# Editing a nanobody against a helix-turn-helix protein

Our target was a helix-turn-helix type 11 domain-containing protein from Flavobacteriaceae.

The target's sequence: MVLRKYINRIEQLDQLIRLESTGNPEECAKKLNISKRSLYSLIDELKKDFKCPIIYSRHKRSYIYTKEGTISGFHFKSKYKIKSK

The starting nanobody, numbered sequentially along the chain: QVQLQESGGGLVQAGGSLRLSCAVSGSTSGISSIDWYRQAPGKQRELVASLFSDGFTAYADSVKGRFTITRDNAKNTVYLQMNSLKPEDTAVYYCHARTRRPGIPLSYDDYWGQGTQVTVSS

This is the structural model for those sequences.
């Protein structure tokens, strides 16, 4: 359940950012029921590993996306051969 | 395969209230969120409210405090309670399901209802 918990947080954060309604970092962390440290780590991972164009806007009091887009998933790719059972 | 059917739209005077319904059927186990979008004439469709399967809710600032998204699990129905309506809320409201693709984390299919018209007269 550890991976699912992080995925759920990413999904919720993504939607809050699209709505431009995260609040400041402390408010955002409270909405997601995580620590502010965990929020910063999550934001950094989204920006670094997923190339999400996230900035914090003081005017909107929210994290926002600066470009339209969607997060791509990942999956196991089979090699060239079909394995027998 | 999620099917969505909206109802409850109509004409209401400014300051009034409406409750939209979205009946959800089909393969619902993969739903990440049920969302309401709206589209006013000549404008792009905008996200208004989201309800996640764990009960988390989020709202656009323009509707916060006036709109409430809720769910009745027994009826497989999601509601958008719209209070203190303004002429600016006039739009076609769409129910949307964001559905996880099996085996592909953070990848989604989108399912849309047909839309229901809300008109707020001044």
């Amino acid at each position: 359940m550890v991976l699912r918990k992080y995925i759920n947080r990413i999904e919720q954060l993504d939607q809050l950012i699209r709505l431009e309604s995260t609040g400041n970092p402390e408010e955002c962390a409270k909405k997601l029921n995580i620590s502010k440290r965990s929020l910063y780590s999550l934001i950094d991972e989204l920006k670094k590993d997923f190339k999400c164009p996230i900035i914090y806007s003081r005017h909107k009091r929210s994290y926002i996306y600066t470009k339209e887009g969607t997060i791509s998933g990942f999956h196991f790719k089979s090699k060239y051969k079909i394995k027998s059972k | 395969q999620v099917q969505l059917q909206e109802s409850g739209g109509g004409l209401v005077q400014a300051g009034g209230s409406l409750r939209l319904s979205c009946a959800v059927s089909g393969s619902t186990s993969g739903i990440s969120s049920i969302d309401w979008y709206r589209q006013a004439p000549g404008k792009q469709r905008e996200l208004v409210a989201s309800l996640f399967s764990d009960g988390f809710t989020a709202y656009a600032d323009s509707v916060k405090g006036r709109f409430t998204i809720t769910r009745d699990n027994a009826k497989n129905t999601v509601y958008l309670q719209m209070n203190s309506l303004k002429p600016e809320d006039t739009a076609v409201y769409y129910c949307h399901a964001r559905t996880r693709r099996p085996g592909i984390p953070l990848s989604y299919d989108d399912y849309w209802g047909q839309g229901t018209q809300v008109t707020v007269s001044s």

Every structure and outcome here came from a computed prediction of the interface, and none was confirmed by experiment.

## Mutant 1

We began with two binder edits, phenylalanine 56 to leucine and glycine 103 to valine, and predicted binding was reduced. Phe56, in CDR2, had rested against the target's Gln12, Leu16, Lys31 and Leu32, while Gly103, in CDR3, only grazed target Phe74. Leucine may have covered that broad patch less well than a ring, but the mutant could not be placed reliably on the target.

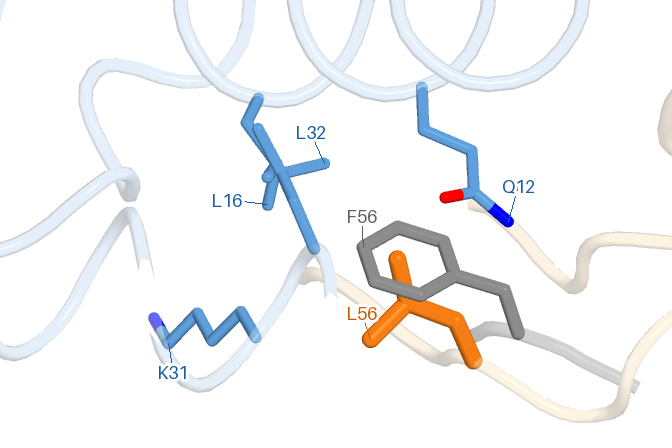
Phenylalanine 56 to leucine, with the old side chain gray, the new one orange, and target Gln12, Leu16, Lys31 and Leu32 blue. Only one of the repeated predictions is pictured each time, with dashes for its possible hydrogen bonds; only those that persist from model to model count as bonds in the text.

## Mutant 2

Aspartate 54 to threonine, together with serine 107 to leucine, was predicted to be deleterious. In CDR2, Asp54 had hydrogen-bonded to target Gln12; in CDR3, Ser107 had just brushed target Gly73. Perhaps threonine could not reproduce that bond, although the new arrangement was too uncertain to tell.

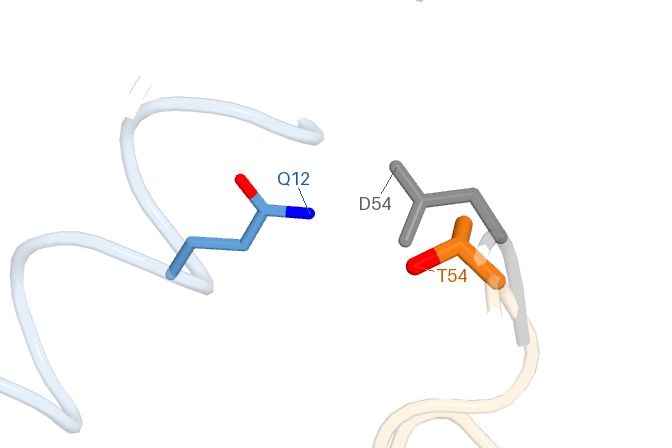
Aspartate 54 to threonine, beside target Gln12.

## Mutant 3

Next came arginine 100 to leucine and glycine 103 to serine, both in CDR3, and the calculation disfavored them. Arg100 had sat near a like charge, target Arg4, but it also made a hydrogen bond to target Asn8 and a salt bridge with target Glu11. No dependable complex emerged. Leucine could offer neither interaction, which may have outweighed any relief from repulsion.

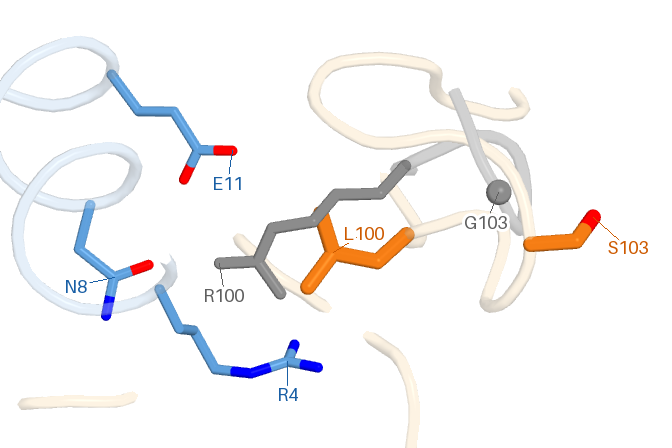
Arginine 100 to leucine and glycine 103 to serine, with target Arg4, Asn8 and Glu11.

## Mutant 4

With aspartate 54 to proline and phenylalanine 56 to tyrosine, predicted binding was greatly reduced. Both original residues had met target Gln12. Proline removed a hydrogen-bonding side chain and constrained the backbone, while tyrosine added a hydroxyl to a ring that had lain against two target leucines. Either might have unsettled CDR2, but there was no trustworthy structure to check.

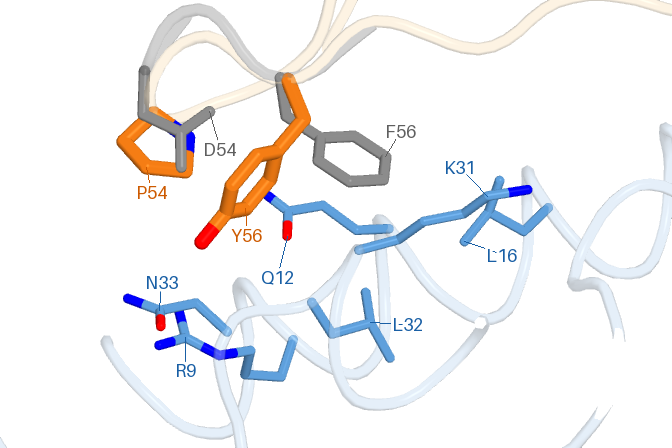
Phenylalanine 56 to tyrosine and aspartate 54 to proline, laid onto the earlier design's pose near target Gln12, Leu16, Lys31 and Leu32.

## Mutant 5

In CDR1, serine 32 to tyrosine and aspartate 35 to leucine were predicted to be deleterious. Ser32 had hydrogen-bonded to target Glu11, and Asp35 to target Gln15. The mutant's position was unresolved, so we could only infer that this polar stretch of helix preferred short, polar partners at these two sites.

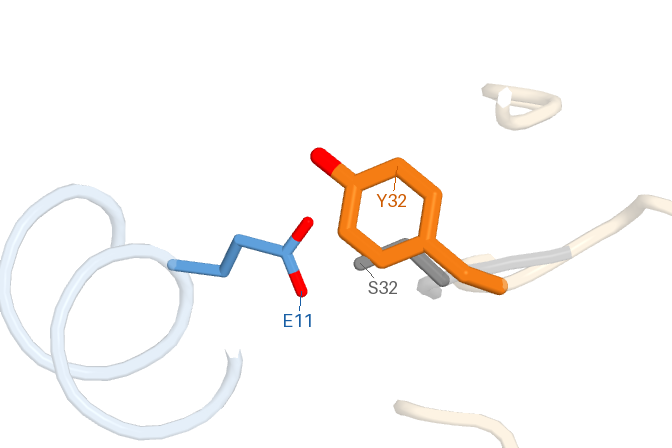
Serine 32 to tyrosine, beside target Glu11.

## Mutant 6

Phenylalanine 56 to threonine came with isoleucine 104 to serine, and predicted binding was reduced. Ile104, in CDR3, had leaned on the target's Gly73 and His75, and Phe56 on its helical patch around Leu16. Both edits gave up nonpolar surface, a plausible cost, though the model settled on no convincing placement.

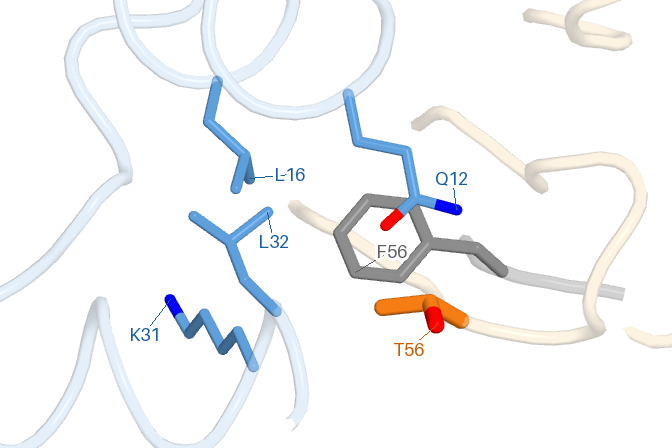
Phenylalanine 56 to threonine, with target Gln12, Leu16, Lys31 and Leu32.

## Mutant 7

Serine 50 to arginine and phenylalanine 56 to methionine, both in CDR2, were strongly disfavored by the calculation. The binder's small Ser50 had hydrogen-bonded to target Gln15. Arginine may have been too long for that space, and flexible methionine a poor substitute for a flat ring. The new contacts could not be assigned with confidence.

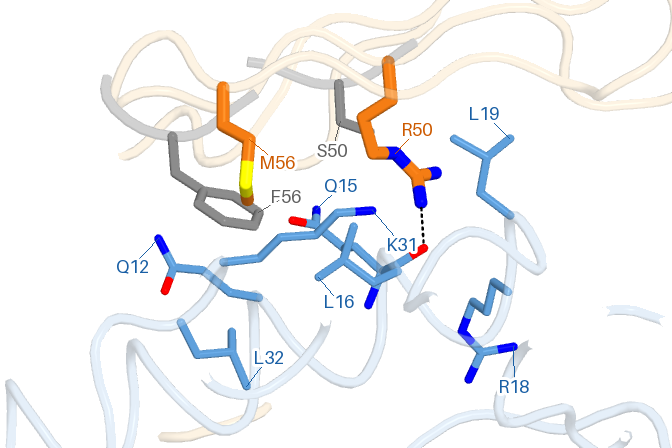
Phenylalanine 56 to methionine and serine 50 to arginine, near target Gln12, Gln15, Leu16 and Arg18.

## Mutant 8

Isoleucine 104 to glycine and proline 105 to isoleucine, neighbors in CDR3, were predicted to be beneficial. Gly104 gave up the packing against target Gly73 and His75, and only skimmed Phe74 and His75. Ile105 kept proline's contacts with target Ile7 and Phe74, and added a hydrogen bond between its backbone and that of Phe74. Elsewhere, binder Arg98 no longer sat close to the like-charged target Arg18.

Remember that proline has no amide hydrogen. Replacing it may have let the two backbones pair, perhaps helped by a flexible glycine next door. Both edits went into the running best.

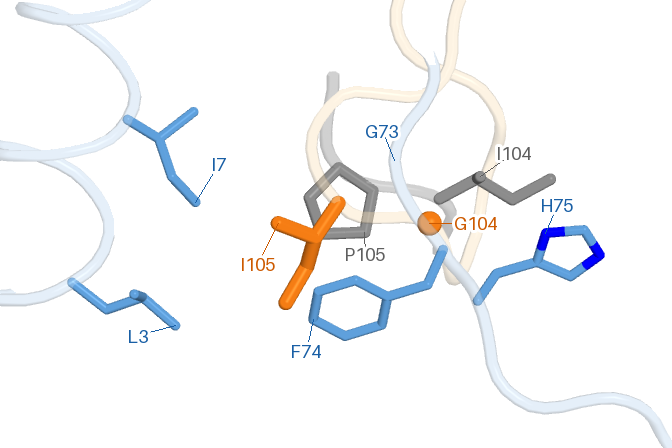
Proline 105 to isoleucine and isoleucine 104 to glycine, with target Ile7, Gly73, Phe74 and His75.

## Mutant 9

On that background came serine 33 to tyrosine and tyrosine 59 to isoleucine, and predicted binding was improved. In CDR1, Ser33 had hardly reached target Gln15, whereas Tyr33 lay against it. In CDR2, position 59 kept its backbone hydrogen bond to target Ser21.

There was a price: binder Arg98 lost its salt bridge with target Asp14, its bond to the Glu11 backbone and its packing on Gln15. The new ring may have more than compensated, but neither edit was tested alone. Both were carried forward.

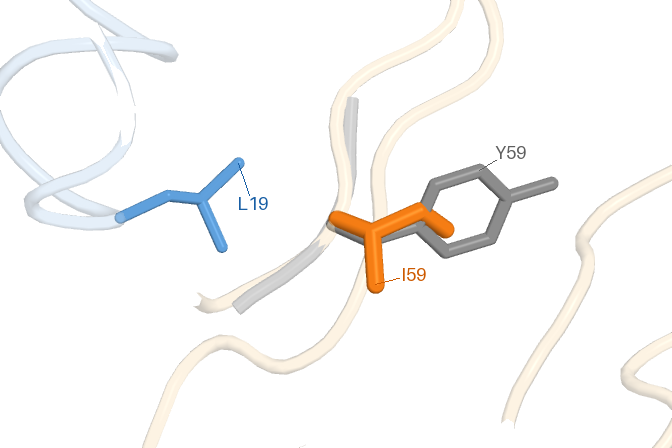
Tyrosine 59 to isoleucine, beside target Leu19.

## Mutant 10

Alanine 58 to glycine and isoleucine 59 to tyrosine left predicted binding essentially unchanged. In CDR2, Ala58 had pressed its methyl group against target Leu16, while Gly58 made only glancing contact with Leu16 and Leu19. The bond from position 59 to target Ser21 survived, as you might expect of a backbone interaction. The running best remained mutant 9.

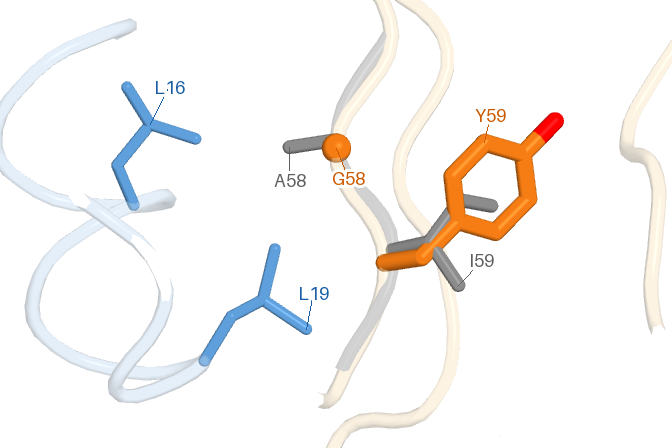
Isoleucine 59 to tyrosine and alanine 58 to glycine, with target Leu16 and Leu19.

## Mutant 11

Isoleucine 59 to tyrosine, this time with serine 107 to valine, was predicted to be neutral. The backbone bond to target Ser21 persisted. Ser107 had scarcely met target His75, and Val107 now nestled against Gly73 and Phe74. The contacts did not explain why that extra packing brought no gain, and neither edit was kept.

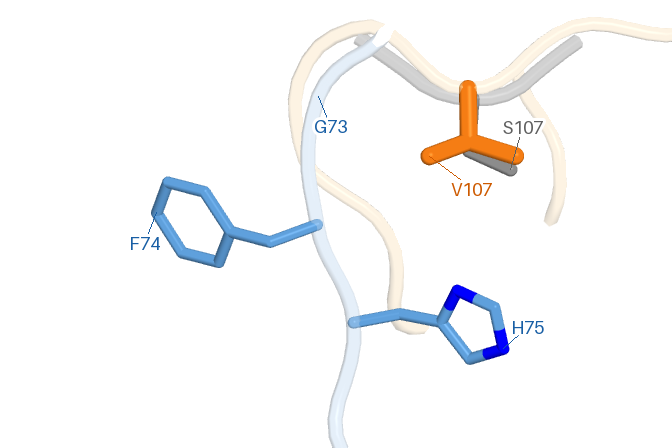
Serine 107 to valine, with target Gly73, Phe74 and His75.

## Mutant 12

Aspartate 35 to asparagine, paired with alanine 58 to glycine, was favored by the calculation. Asn35 kept the hydrogen bond to target Gln15 while shedding a charge, and Gly58 again loosened the contact with target Leu16. Nearby, binder Tyr33 gained packing against target Glu11, and binder Ser50 against target Gln15.

A neutral amide may have been easier to bury than a carboxylate. Mutant 10, which also carried Gly58, hinted that asparagine mattered, but its own second edit kept the comparison from being clean. Both edits joined the running best.

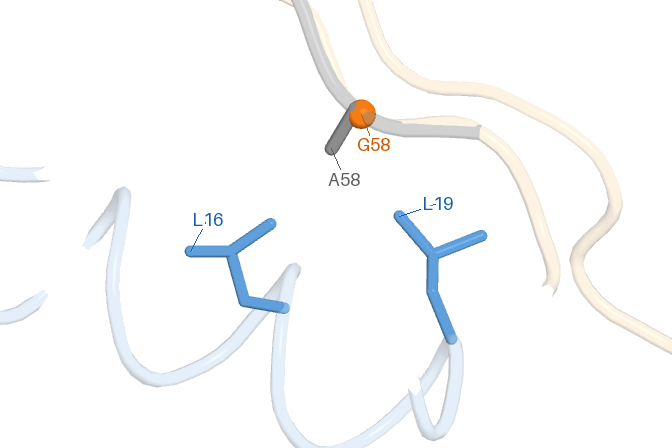
Alanine 58 to glycine, beside target Leu16 and Leu19.

## Mutant 13

After aspartate 54 to phenylalanine and leucine 106 to valine, predicted binding was sharply reduced. Phe54 traded the hydrogen bond to target Gln12 for packing against Asn8 and Gln12, and binder Phe56 lost touch with target Leu32. In CDR3, Leu106 had reached the target's Ile7 and Ile10; the shorter valine kept Ile7 and a backbone bond to Gly73, but lost Ile10. Any of those losses could have contributed.

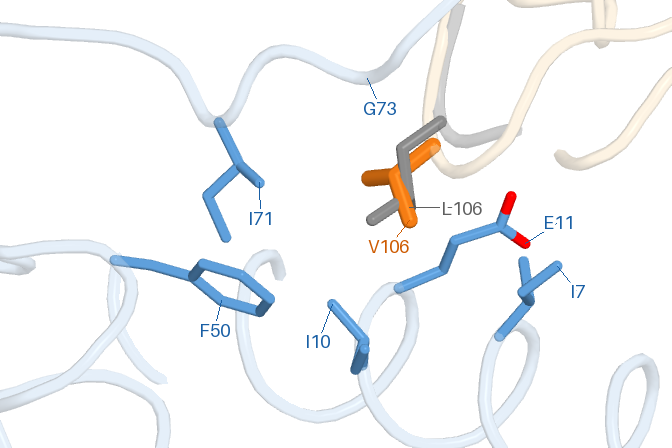
Leucine 106 to valine, with target Ile7, Ile10 and Gly73.

## Mutant 14

Phenylalanine 56 to isoleucine and isoleucine 105 to proline were predicted to be highly deleterious. Where Phe56 had covered target Gln12, Leu16 and Leu32, isoleucine merely brushed Gln12 and Lys31. Pro105 still met target Ile7, but lost both the packing and the backbone bond with Phe74, consistent with our reading of mutant 8. The effects seemed to spread: binder Ser32 and Tyr33 lost contacts with target Glu11, as did framework Leu47 with target Arg18.

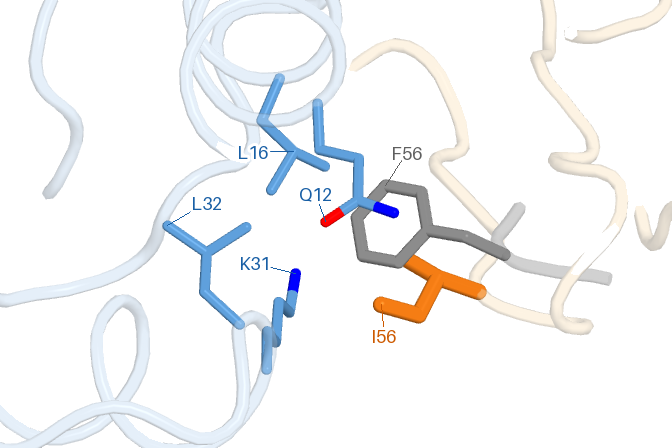
Phenylalanine 56 to isoleucine, with target Gln12, Leu16, Lys31 and Leu32.

## Mutant 15

Here the edits were phenylalanine 56 to leucine and leucine 106 to proline, and the calculation disfavored the pair. Leu56 lay against target Gln12 and Lys31, leaving Leu16 and Leu32 behind. Pro106 met target Ile7 and Gly73, but lost Ile10 and the backbone bond, presumably for want of reach and an amide hydrogen. Binder Ser32 also lost its bond to target Glu11, and binder Ser50 its packing on target Gln15.

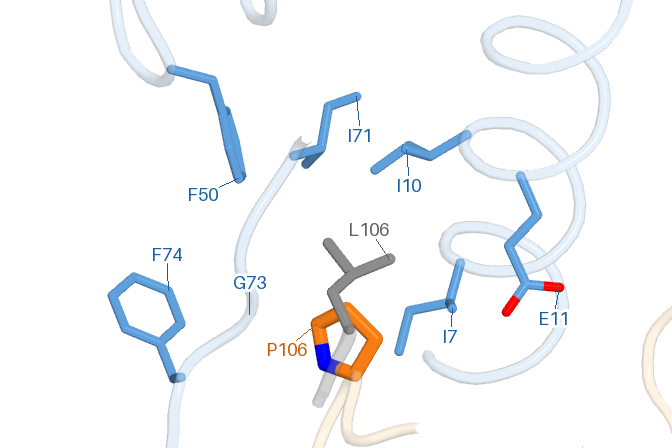
Leucine 106 to proline, with target Ile7, Ile10, Gly73 and Phe74.

## Mutant 16

Phenylalanine 52 to lysine and leucine 106 to phenylalanine greatly reduced predicted binding. Yet Lys52, in CDR2, kept the ring's contacts with target Glu11, Gln12 and Gln15, adding a salt bridge to Glu11 and a hydrogen bond to Asn8. Phe106 kept leucine's contacts and spread onto the target's Glu11, Phe50, Ile71 and Ser72.

Other hydrogen bonds formed, while binder Ser32, Asp61 and Arg100 lost theirs to target Glu11, Leu19 and Asn8, respectively. Lysine may have competed for existing partners, or the new ring may have crowded its site, but the contacts did not readily explain so large a drop.

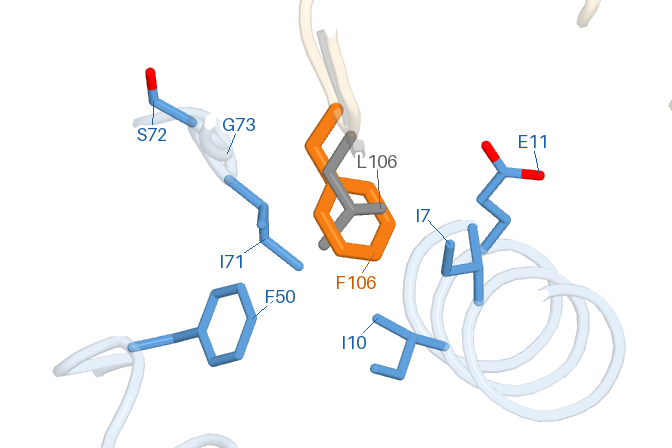
Leucine 106 to phenylalanine, among target Ile7, Ile10, Phe50 and Ile71.

## Mutant 17

Serine 50 to glutamine with phenylalanine 56 to glutamate was strongly disfavored by the calculation. Binder Ser50 had fitted closely against target Gln15, and Phe56 against target Leu16 and Leu32. With no reliable complex to inspect, our likely explanations were crowding at the first site and an unwelcome charge at the second.

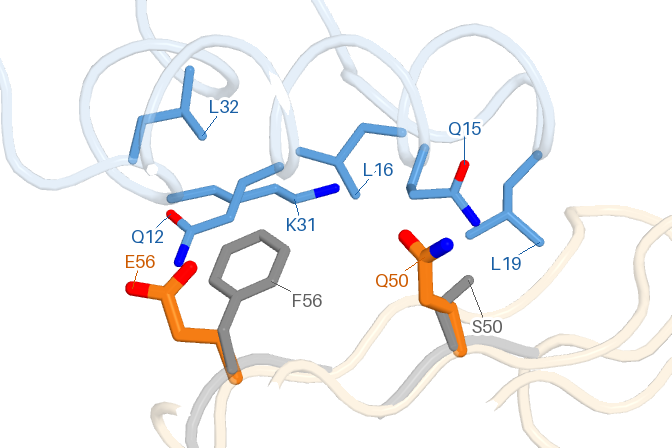
Phenylalanine 56 to glutamate and serine 50 to glutamine, laid onto the earlier design's pose near target Gln15, Leu16 and Leu32.

## Mutant 18

Serine 50 to alanine and glycine 58 to isoleucine were predicted to be severely deleterious. Alanine removed the hydroxyl from a residue that had hydrogen-bonded to target Gln15. Isoleucine added branched bulk beside target Leu16 and Leu19, where alanine and glycine had both fitted. Either could have been responsible, since the binder's placement was left in doubt.

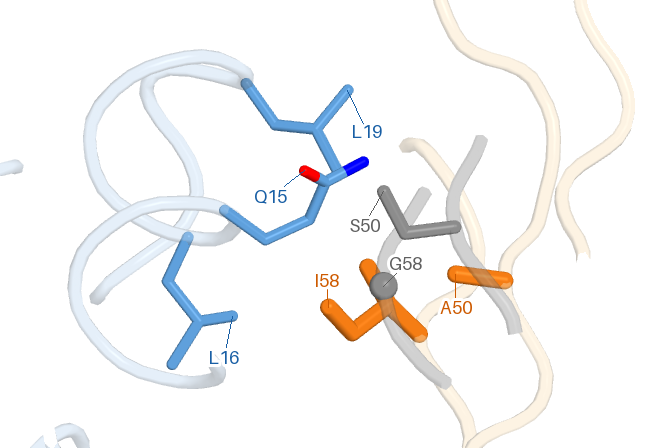
Glycine 58 to isoleucine and serine 50 to alanine, with target Gln15, Leu16 and Leu19.

## What the predictions favored

The overall best was mutant 12, which carried Tyr33, Asn35, Gly58, Ile59, Gly104 and Ile105. Its predicted binding was greatly improved over the start, and its interface was modelled with moderate confidence.

Its sequence: QVQLQESGGGLVQAGGSLRLSCAVSGSTSGISYINWYRQAPGKQRELVASLFSDGFTGIADSVKGRFTITRDNAKNTVYLQMNSLKPEDTAVYYCHARTRRPGGILSYDDYWGQGTQVTVSS

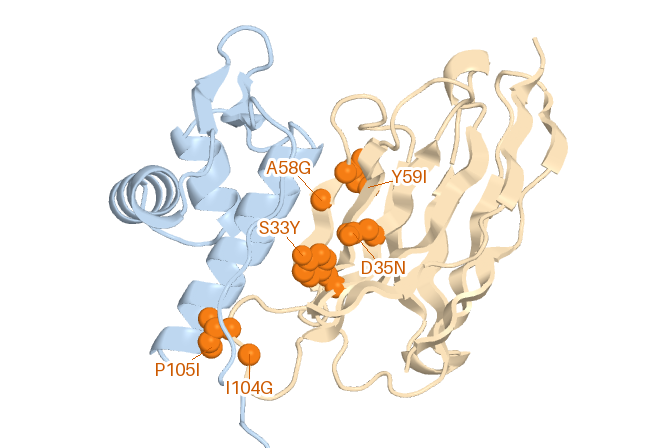
The whole final complex, with the target pale blue, the binder pale orange, and side chains that differ from the start as orange spheres.

So what did this target want? Because edits came in pairs, each lesson was an inference. Along the target's polar helical face, the predictions favored short hydrogen-bonding side chains on the binder: Ser32 for Glu11, Asp54 for Gln12, and Asn35 and Ser50 for Gln15. The binder's Tyr33, Phe52 and Tyr108 laid aromatic rings over that face, while Arg100 supplied a positive partner for target Glu11.

At the nonpolar patches, they favored binder Phe56 over target Leu16 and Leu32, framework Leu47 against target Leu19, and Ile105 and Leu106 around target Ile7 and Ile10, with their backbones free to pair with target Phe74 and Gly73. Binder position 59, bonding through its backbone, accepted isoleucine or tyrosine.

They argued against proline at binder positions 105 and 106, bulk at 58, and exchanging Ser50, Asp54 or Leu106. Most consistently, they favored keeping Phe56: every mutant that replaced it, even with tyrosine, had reduced predicted binding.